# Changing a nanobody against an Npun_F0813 family protein

A phenylalanine sits on a helix of the target, in a site it shares with leucines, glutamines and glutamates. The target is an Npun_F0813 family protein from an unclassified Chamaesiphon, and the binder is a 116-residue nanobody.

Target sequence: MKFAHSSKSITDLESVNIEIAAIPDRQLAGLRLTYQDRTYDLIRIFGDRQLDLAQQQFQDLSLKQNAAGMLATPDKYLLVREVGYYSLWAFASAHQQPIVLGRANLVERRAETSLELQQASMWLLQEIWLQWQELLGTRQLQIFSENLIAIAPQLQSRTDLDRLLAMSPMTPIALKAWESADLIAFDRHIYQLAQQKLGRQFGTELTIEIVRSMPPQLQSALTNVLDI

Starting nanobody: EVQLVESGGGLVQAGGSLRLSCAASGSDYDRYIMGWYRQAPGKQRVVVASIFKSGSAYYSNSVKGRFTISRDNAKNTVYLQMNSLKPEDTAVYYCWLLRLGRRTYWGQGTQVTVSS

Predicted complex (target, then binder):
């Protein structure tokens, strides 16, 4: 029986409500979580294999909170177990940059599609990064990151790919400013690199399996983009 | 949970051949990669070969052309045919199973020794 799963360290998905919401004072949209009458902003996603990393970062953030005071108050951070992944959330005053899904102008349906694409692109990057490490090792992961960075001059959006990849697997802050066209180009670049390094058949199958491991609402964002 | 049972290791002369087998048991074998890593004395564990259920395979450069990975999906078993063996292939060979987005499982290892 698993007792490492403390109720204090991981919150059940059934006890929270997650929705796309406007961030009114910033004209931005993001995922918002409601738990015990408090609202939280998404700051990081972890794949199913990243539980130890997720717990470590959650503990590190909680230690900073403890250094300022005791644990008698409601937590400023939540680690939530979702279907096939974990998500880390911060109460608005926690001085963490949330994942921003795009502009809050909801008049156009295309903006909401771009937000799902942003999350799907981050999931793809995180998971391919982990699989590259497992399949090929650390040196090949460094070469992969260099090849990812090489696309940056072709993107319309300003990007900090070096910073994103150095923070890997996790802080999608750089992607929050990307337009859908840049996300599509980035995702296709990842896919092409996988095919080139691992072979067309193996690289394609790896990419398909990563997409199929995503939450269902994110899968459709990439299926047409990558023609898979 | 998945359990991996390796077999087929042993002592062989350089230039010889061996065939490793690894049977996976458990409830979930649909969407995973199986393969082999090896660890020589005093060295890091390194990838040898990996294969999808479809038969798509990847080989490290050090074994490409000499080793062949295959699988029997009905038996949930992966095989590593090792030909033209060299003393540098001496290592403990680990069967490995990766469920994408989930957990990696390792076998206990089987010793392969190639004498000159």
């Amino acid at each position: 029986m698993k007792f490492a799963h403390s109720s204090k360290s991981i919150t059940d998905l059934e006890s929270v409500n997650i929705e796309i919401a406007a961030i009114p004072d910033r004209q931005l949209a993001g995922l918002r979580l409601t738990y015990q009458d408090r609202t939280y902003d998404l700051i990081r996603i972890f794949g199913d294999r990243q539980l130890d990393l997720a717990q470590q970062q959650f503990q590190d953030l909680s230690l900073k909170q403890n250094a300022a005071g005791m644990l008698a108050t409601p937590d400023k951070y939540l680690l939530v177990r979702e279907v096939g992944y974990y998500s880390l959330w911060a109460f608005a005053s926690a001085h963490q940059q949330p994942i921003v899904l795009g502009r809050a102008n909801l008049v156009e349906r295309r903006a909401e599609t771009s937000l799902e694409l942003q999350q799907a692109s981050m999931w793809l990057l995180q998971e391919i990064w982990l699989q590259w490490q497992e399949l090929l090792g650390t040196r090949q992961l460094q070469i992969f990151s260099e090849n990812l960075i090489a696309i940056a001059p072709q993107l319309q959006s300003r990007t900090d790919l070096d910073r994103l990849l150095a923070m890997s697997p996790m802080t999608p802050i750089a992607l929050k400013a990307w337009e859908s066209a840049d996300l599509i180009a980035f995702d296709r670049h990842i896919y092409q690199l996988a095919q080139q390094k691992l072979g067309r058949q193996f690289g394609t199958e790896l990419t398909i399996e990563i997409v199929r491991s995503m939450p269902p609402q994110l899968q459709s964002a990439l299926t047409n983009v990558l023609d898979i | 949970e998945v359990q991996l049972v390796e077999s087929g290791g042993g002592l062989v002369q350089a230039g010889g051949s061996l065939r490793l087998s690894c049977a996976a048991s458990g409830s979930d074998y649909d969407r995973y990669i199986m393969g082999w890593y090896r660890q020589a004395p005093g060295k890091q564990r390194v990838v040898v070969a990996s294969i999808f259920k479809s038969g798509s395979a990847y080989y490290s450069n050090s074994v490409k052309g000499r080793f062949t990975i295959s699988r029997d999906n009905a038996k949930n078993t992966v095989y590593l045919q090792m030909n033209s063996l060299k003393p540098e292939d001496t290592a403990v060979y680990y069967c490995w199973l990766l469920r994408l987005g989930r957990r990696t499982y390792w076998g206990q290892g089987t010793q392969v020794t190639v004498s000159s």

Every structure and binding outcome here is computed rather than measured. Numbering runs sequentially along each chain. Each candidate is compared with the parent sequence, the best design so far, and a change is carried forward only where stated.

## L98R

What happens when the binder's Leu98, in CDR3, becomes arginine?

L98R is predicted to impair binding. Leucine rests against target Gln131, whereas the arginine candidate cannot be placed reliably on the target. A long, charged side chain may fit this spot less well than a compact hydrocarbon.

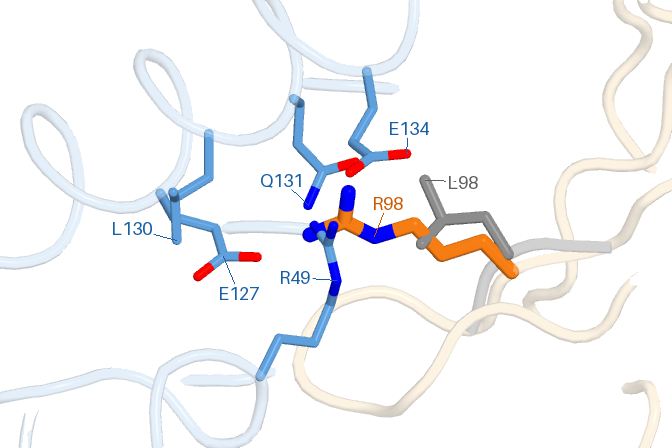
L98R is shown with the old side chain gray, the new one orange, and target residues including Glu127, Gln131 and Glu134 blue. Throughout, dashed lines are the polar contacts of just the one model drawn; the discussion ignores those that don't recur across predictions.

## R31I

How does isoleucine fare in place of Arg31 in CDR1?

R31I is predicted to diminish binding sharply. Arginine forms a salt bridge with target Glu209, although it also lies against the like-charged target Arg212. Isoleucine yields no dependable pose, suggesting that in this parent sequence the attraction outweighs the repulsion.

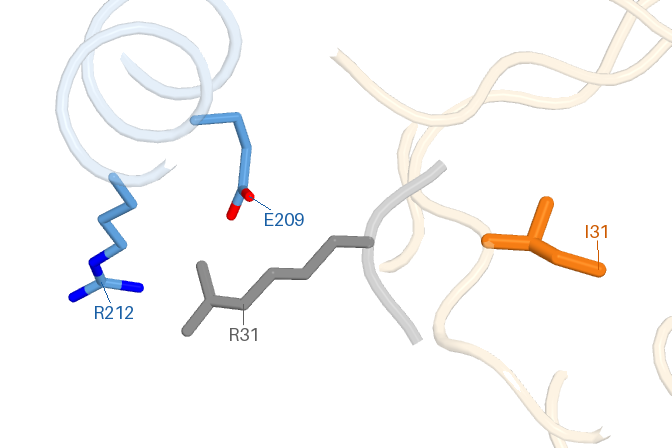
R31I is shown with target Glu209 and Arg212.

## F52Y

What does adding a hydroxyl to Phe52 in CDR2 do?

F52Y is predicted to be strongly deleterious. Phenylalanine nestles against target Phe202, Glu205 and Leu206, but with tyrosine the binder's placement becomes uncertain. This largely nonpolar spot may offer the hydroxyl too little room or no suitable partner.

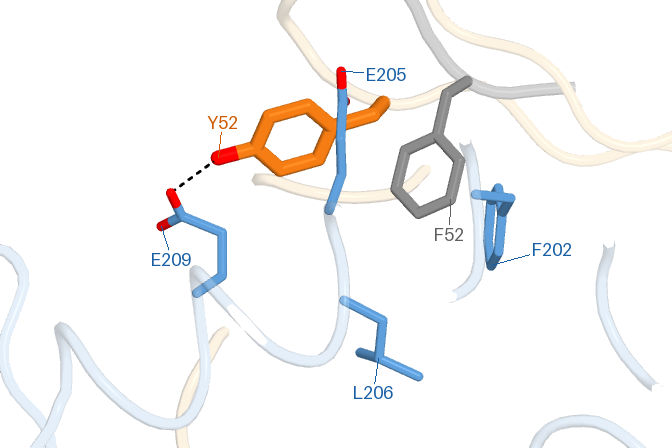
F52Y appears with target Phe202, Glu205, Leu206 and Glu209.

## S56H

What if Ser56 in CDR2 becomes histidine?

S56H is predicted to be roughly neutral, so serine stays. Serine hydrogen-bonds to target Gln201 and Glu205 and touches Phe202. Histidine keeps the Glu205 bond and still leans on Gln201, so the lost contacts may be dispensable or compensated.

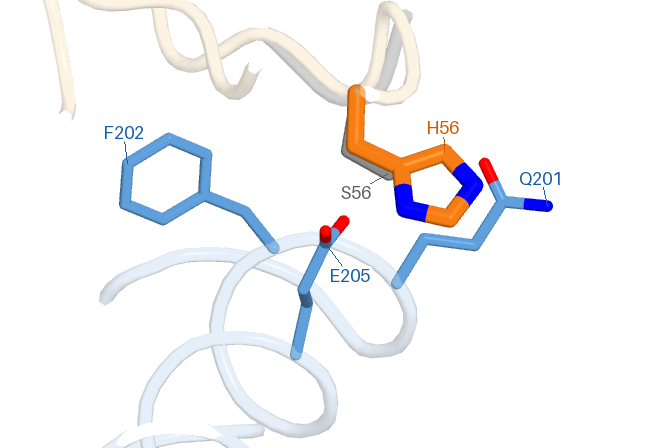
S56H is drawn with target Gln201, Phe202 and Glu205.

## S54F

How does phenylalanine compare with Ser54 in CDR2?

S54F is far inferior by the score. Serine hydrogen-bonds to target Glu205, and the candidate has no trustworthy pose. A bulky ring without a hydroxyl is probably a poor neighbor for that carboxylate.

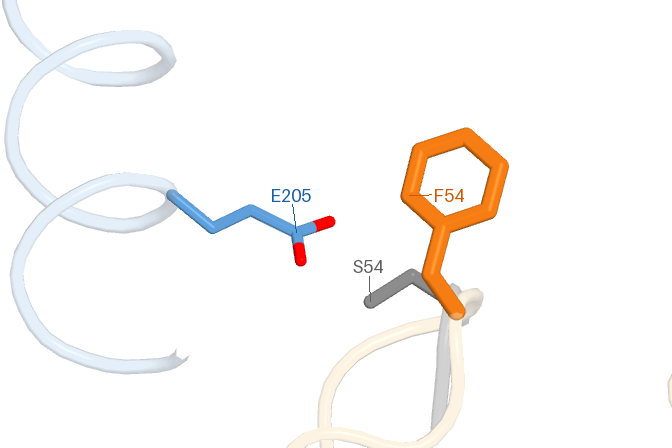
S54F is shown with target Glu205.

## R99N

What follows from replacing Arg99 in CDR3 with asparagine?

R99N is predicted to boost binding greatly and enters the parent sequence. Neither side chain touches the target consistently. Elsewhere, binder Tyr32 gains packing and a hydrogen bond with target Gln131, and binder Arg102 gains a salt bridge with target Glu127. Binder Leu100 meanwhile lets go of target Gln131 and Glu209. The benefit seems indirect, perhaps arising from rearranged loops.

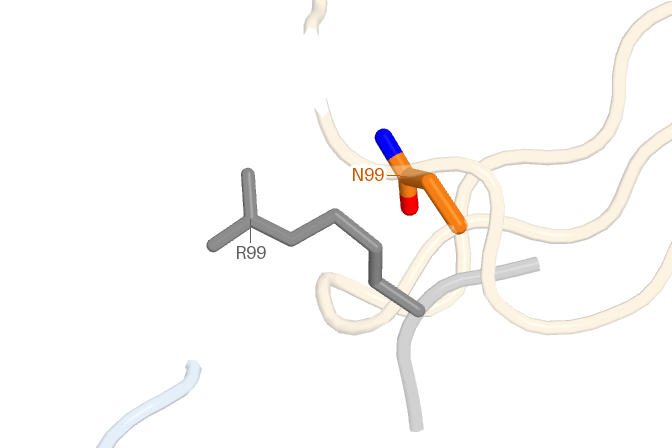
R99N is shown with no target residue near enough to draw.

## F52R

What does arginine do in place of the binder's Phe52?

F52R is predicted to impair binding severely. Without the ring against target Phe202, Glu205 and Leu206, no convincing complex emerges. Arginine could in principle pair with the glutamate, but this result and F52Y both suggest a need for nonpolar packing.

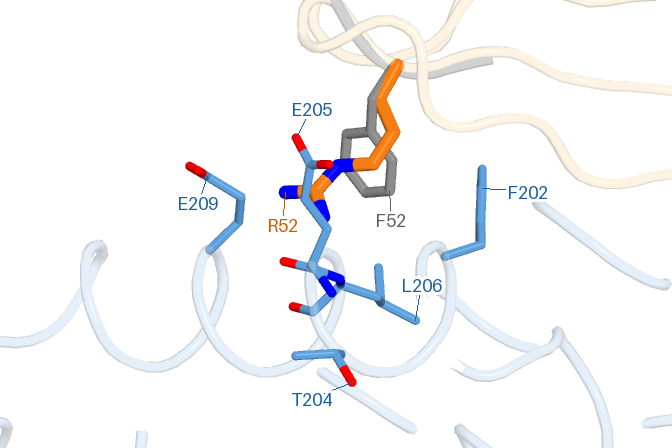
F52R appears with target residues including Phe202, Glu205 and Leu206.

## Y32D

What if Tyr32 in CDR1 becomes aspartate?

A large loss of binding is predicted for Y32D. Tyrosine hydrogen-bonds to target Gln131 and lies against it and Glu209. Aspartate, shorter and possibly repelled by the glutamate, holds no lasting contact. Binder Arg102 also loses its salt bridge, and gains elsewhere, including one between binder Arg31 and target Glu209, apparently cannot compensate.

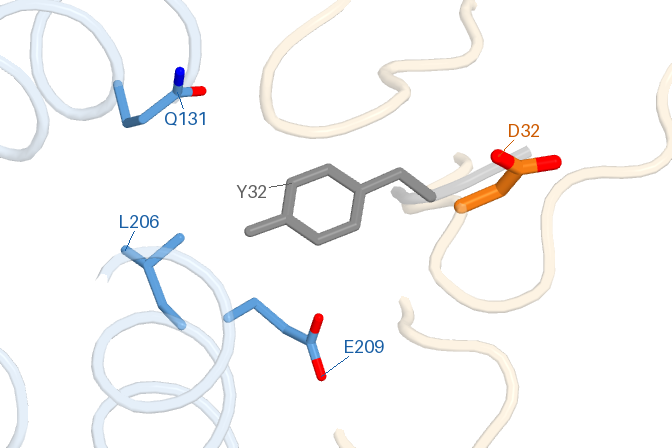
Y32D is drawn with target Gln131, Leu206 and Glu209.

## S50V

How does valine fare in place of Ser50 in CDR2?

S50V is predicted to improve binding and joins R99N in the parent sequence. Serine touches target Phe202, while valine reaches both Phe202 and Leu135. Its small, branched hydrocarbon probably fills this nonpolar patch better. Elsewhere, binder Ser56 gains packing against target Gln201, and binder Trp96 loses contact with target Glu134.

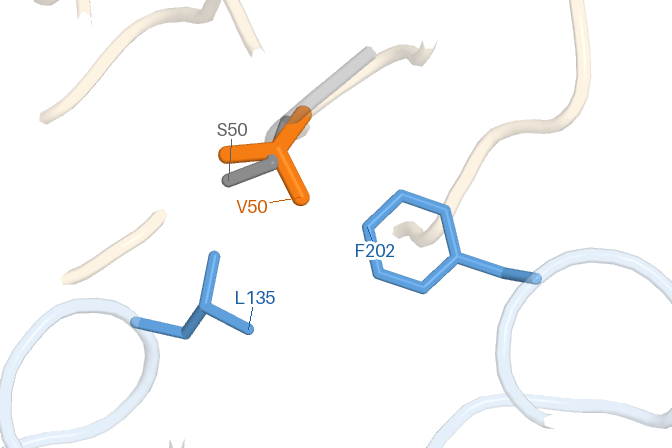
S50V is shown with target Leu135 and Phe202.

## Y58L

What happens when Tyr58 in CDR2 becomes leucine?

Y58L is inferior by the score. Tyrosine spans target Leu136, Leu198 and Phe202, whereas leucine misses Leu136, presumably for lack of reach. Binder Ile33 also slips off target Phe202, and binder Ser56 off target Gln201.

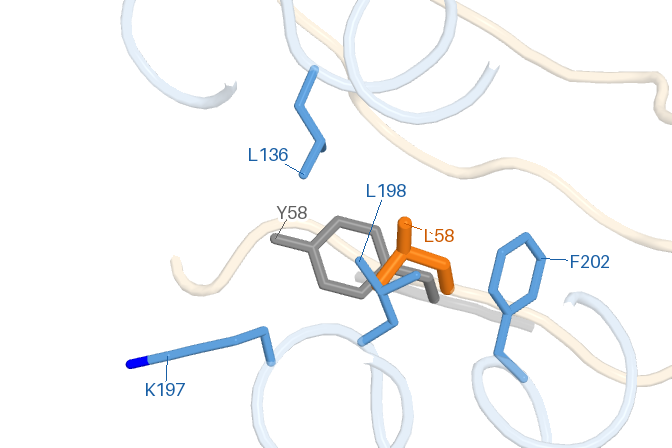
Y58L appears with target Leu136, Lys197, Leu198 and Phe202.

## I33D

How does aspartate compare with Ile33 in CDR1?

I33D is predicted to be highly deleterious. Isoleucine sits against target Leu135 and Phe202, and aspartate leaves the pose in doubt. Burying a charge against these nonpolar side chains would likely cost it its surrounding water for little return.

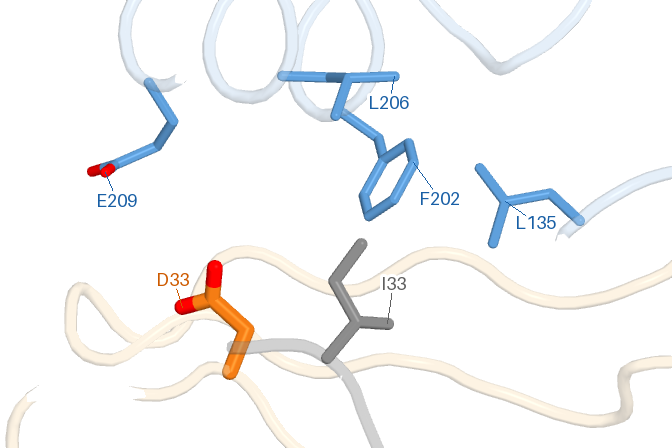
I33D is drawn with target Leu135, Phe202, Leu206 and Glu209.

## Y32R

What does a positive charge do in place of the binder's Tyr32?

Y32R is predicted to diminish binding greatly. Arginine makes a salt bridge with target Glu209 but gives up tyrosine's hold on target Gln131, which binder Leu100 now touches. Binder Arg102 again loses its bridge to target Glu127. The new charge pair seems worth less than the contacts it displaces.

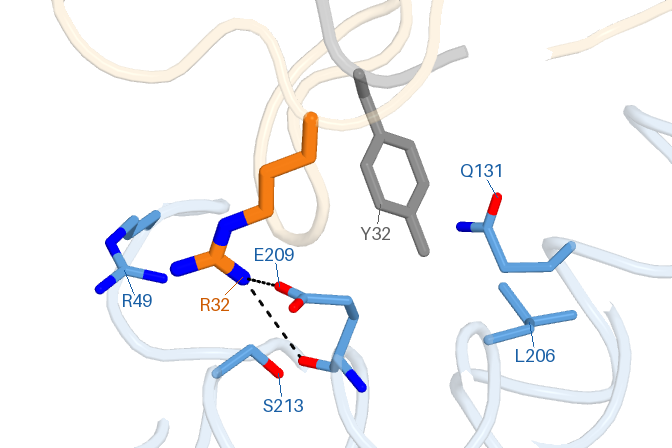
Y32R is shown with target residues including Gln131, Leu206 and Glu209.

## Y58S

What if the binder's Tyr58 becomes serine?

By the score, Y58S is far inferior. Serine has a hydroxyl but lacks the ring that covers target Leu136, Leu198 and Phe202, and no reliable pose is found. Alongside leucine's milder setback, this suggests that nonpolar surface area matters here.

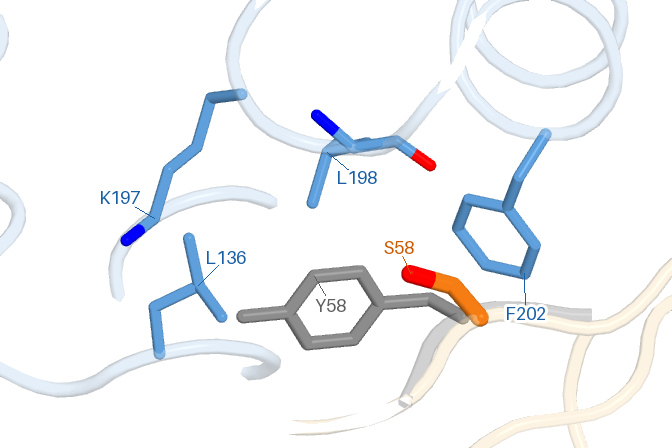
Y58S appears with target Leu136, Lys197, Leu198 and Phe202.

## S56R

How does arginine fare in place of the binder's Ser56?

S56R is predicted to impair binding heavily. Serine fits against target Gln201 and Phe202 while hydrogen-bonding to Glu205, and arginine leaves the complex poorly defined. Since histidine is tolerated in an earlier parent sequence, arginine's length or full charge may be the problem.

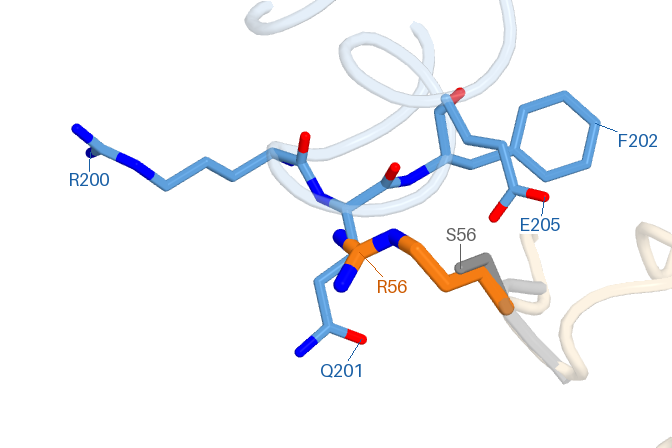
S56R is drawn with target Arg200, Gln201, Phe202 and Glu205.

## Y32N

What happens with a neutral amide in place of the binder's Tyr32?

Y32N is predicted to be very deleterious. Asparagine keeps neither target Gln131 nor Glu209, although binder Leu100 picks up both. Binder Ile33 loses target Leu135, and binder Arg102 loses its salt bridge. Acidic, basic and neutral replacements all break that bridge, so tyrosine may help position CDR3.

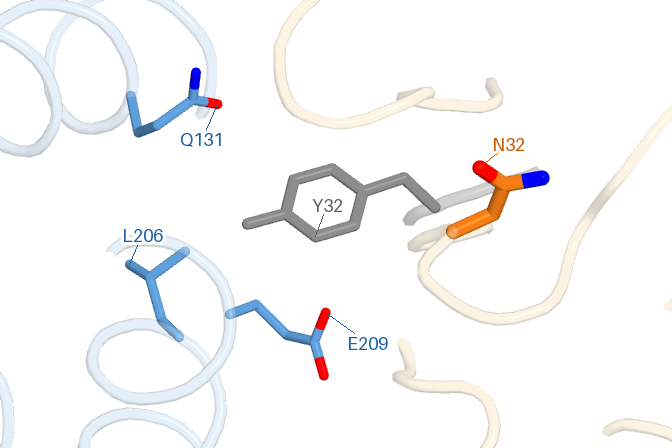
Y32N is shown with target Gln131, Leu206 and Glu209.

## L100F

What follows when Leu100 in CDR3 becomes phenylalanine?

L100F is predicted to diminish binding steeply. Leucine only grazes target Arg49, and phenylalanine merely brushes target Gln50. These faint contacts do not explain the result.

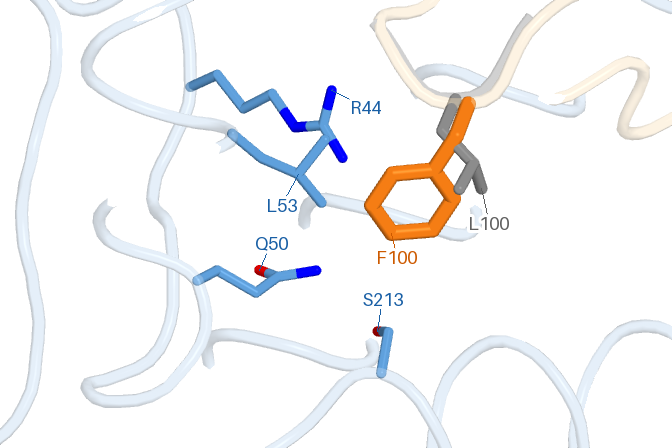
L100F appears with target Arg44, Gln50, Leu53 and Ser213.

## T104H

How does histidine compare with Thr104 in CDR3?

T104H is inferior by the score. Threonine hardly reaches target Glu134, while histidine settles against it. The cause is unclear from the contacts, but added contact alone evidently does not ensure a better design.

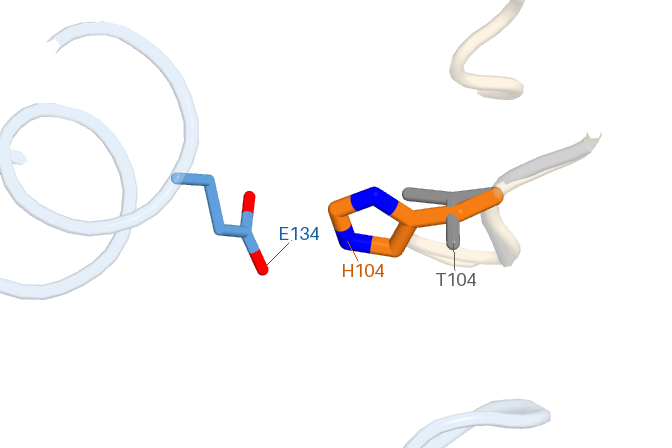
T104H is drawn with target Glu134.

## What does this target want from a binder?

The best design overall carries R99N and S50V. It is far superior to the start by the score, and its interface is predicted with confidence.

Final sequence: EVQLVESGGGLVQAGGSLRLSCAASGSDYDRYIMGWYRQAPGKQRVVVAVIFKSGSAYYSNSVKGRFTISRDNAKNTVYLQMNSLKPEDTAVYYCWLLNLGRRTYWGQGTQVTVSS

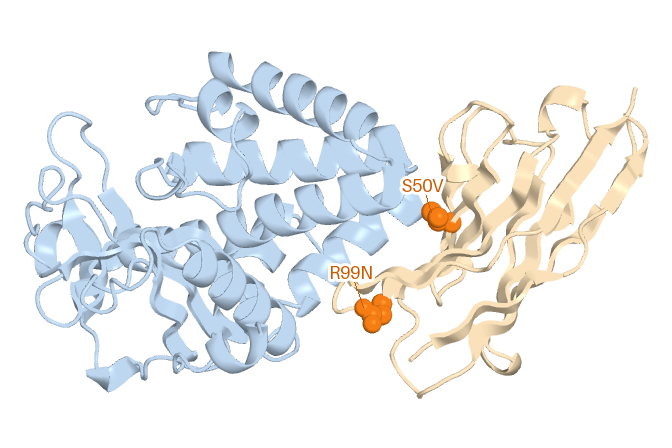
The final complex shows the target in pale blue and the binder in pale orange, with the R99N and S50V side chains as orange spheres.

The predictions favor nonpolar cover for target Phe202 and the nearby Leu135, Leu136, Leu198 and Leu206. The binder supplies it through branched Ile33 and Val50 and aromatic Phe52, Tyr58 and Trp96.

Around this core, they favor well-placed polar groups. The binder's small Ser54 and Ser56 hydrogen-bond to target Glu205, its Tyr32 to target Gln131, and its framework Tyr37 to the backbone of target Glu134 and Leu135. Binder Arg102 pairs with target Glu127 despite the nearby target Arg44, an arrangement that appears with asparagine at binder position 99. The roles of binder Tyr37, Trp96 and Arg102 rest on modelled contacts alone.

The predictions argue against adding charge or polarity at binder positions 33 and 52, removing the rings at 32 and 58, and placing phenylalanine at 54 or arginine at 56 or 98. They also disfavor R31I, L100F and T104H, even though those positions lie outside the main contacts of the final interface.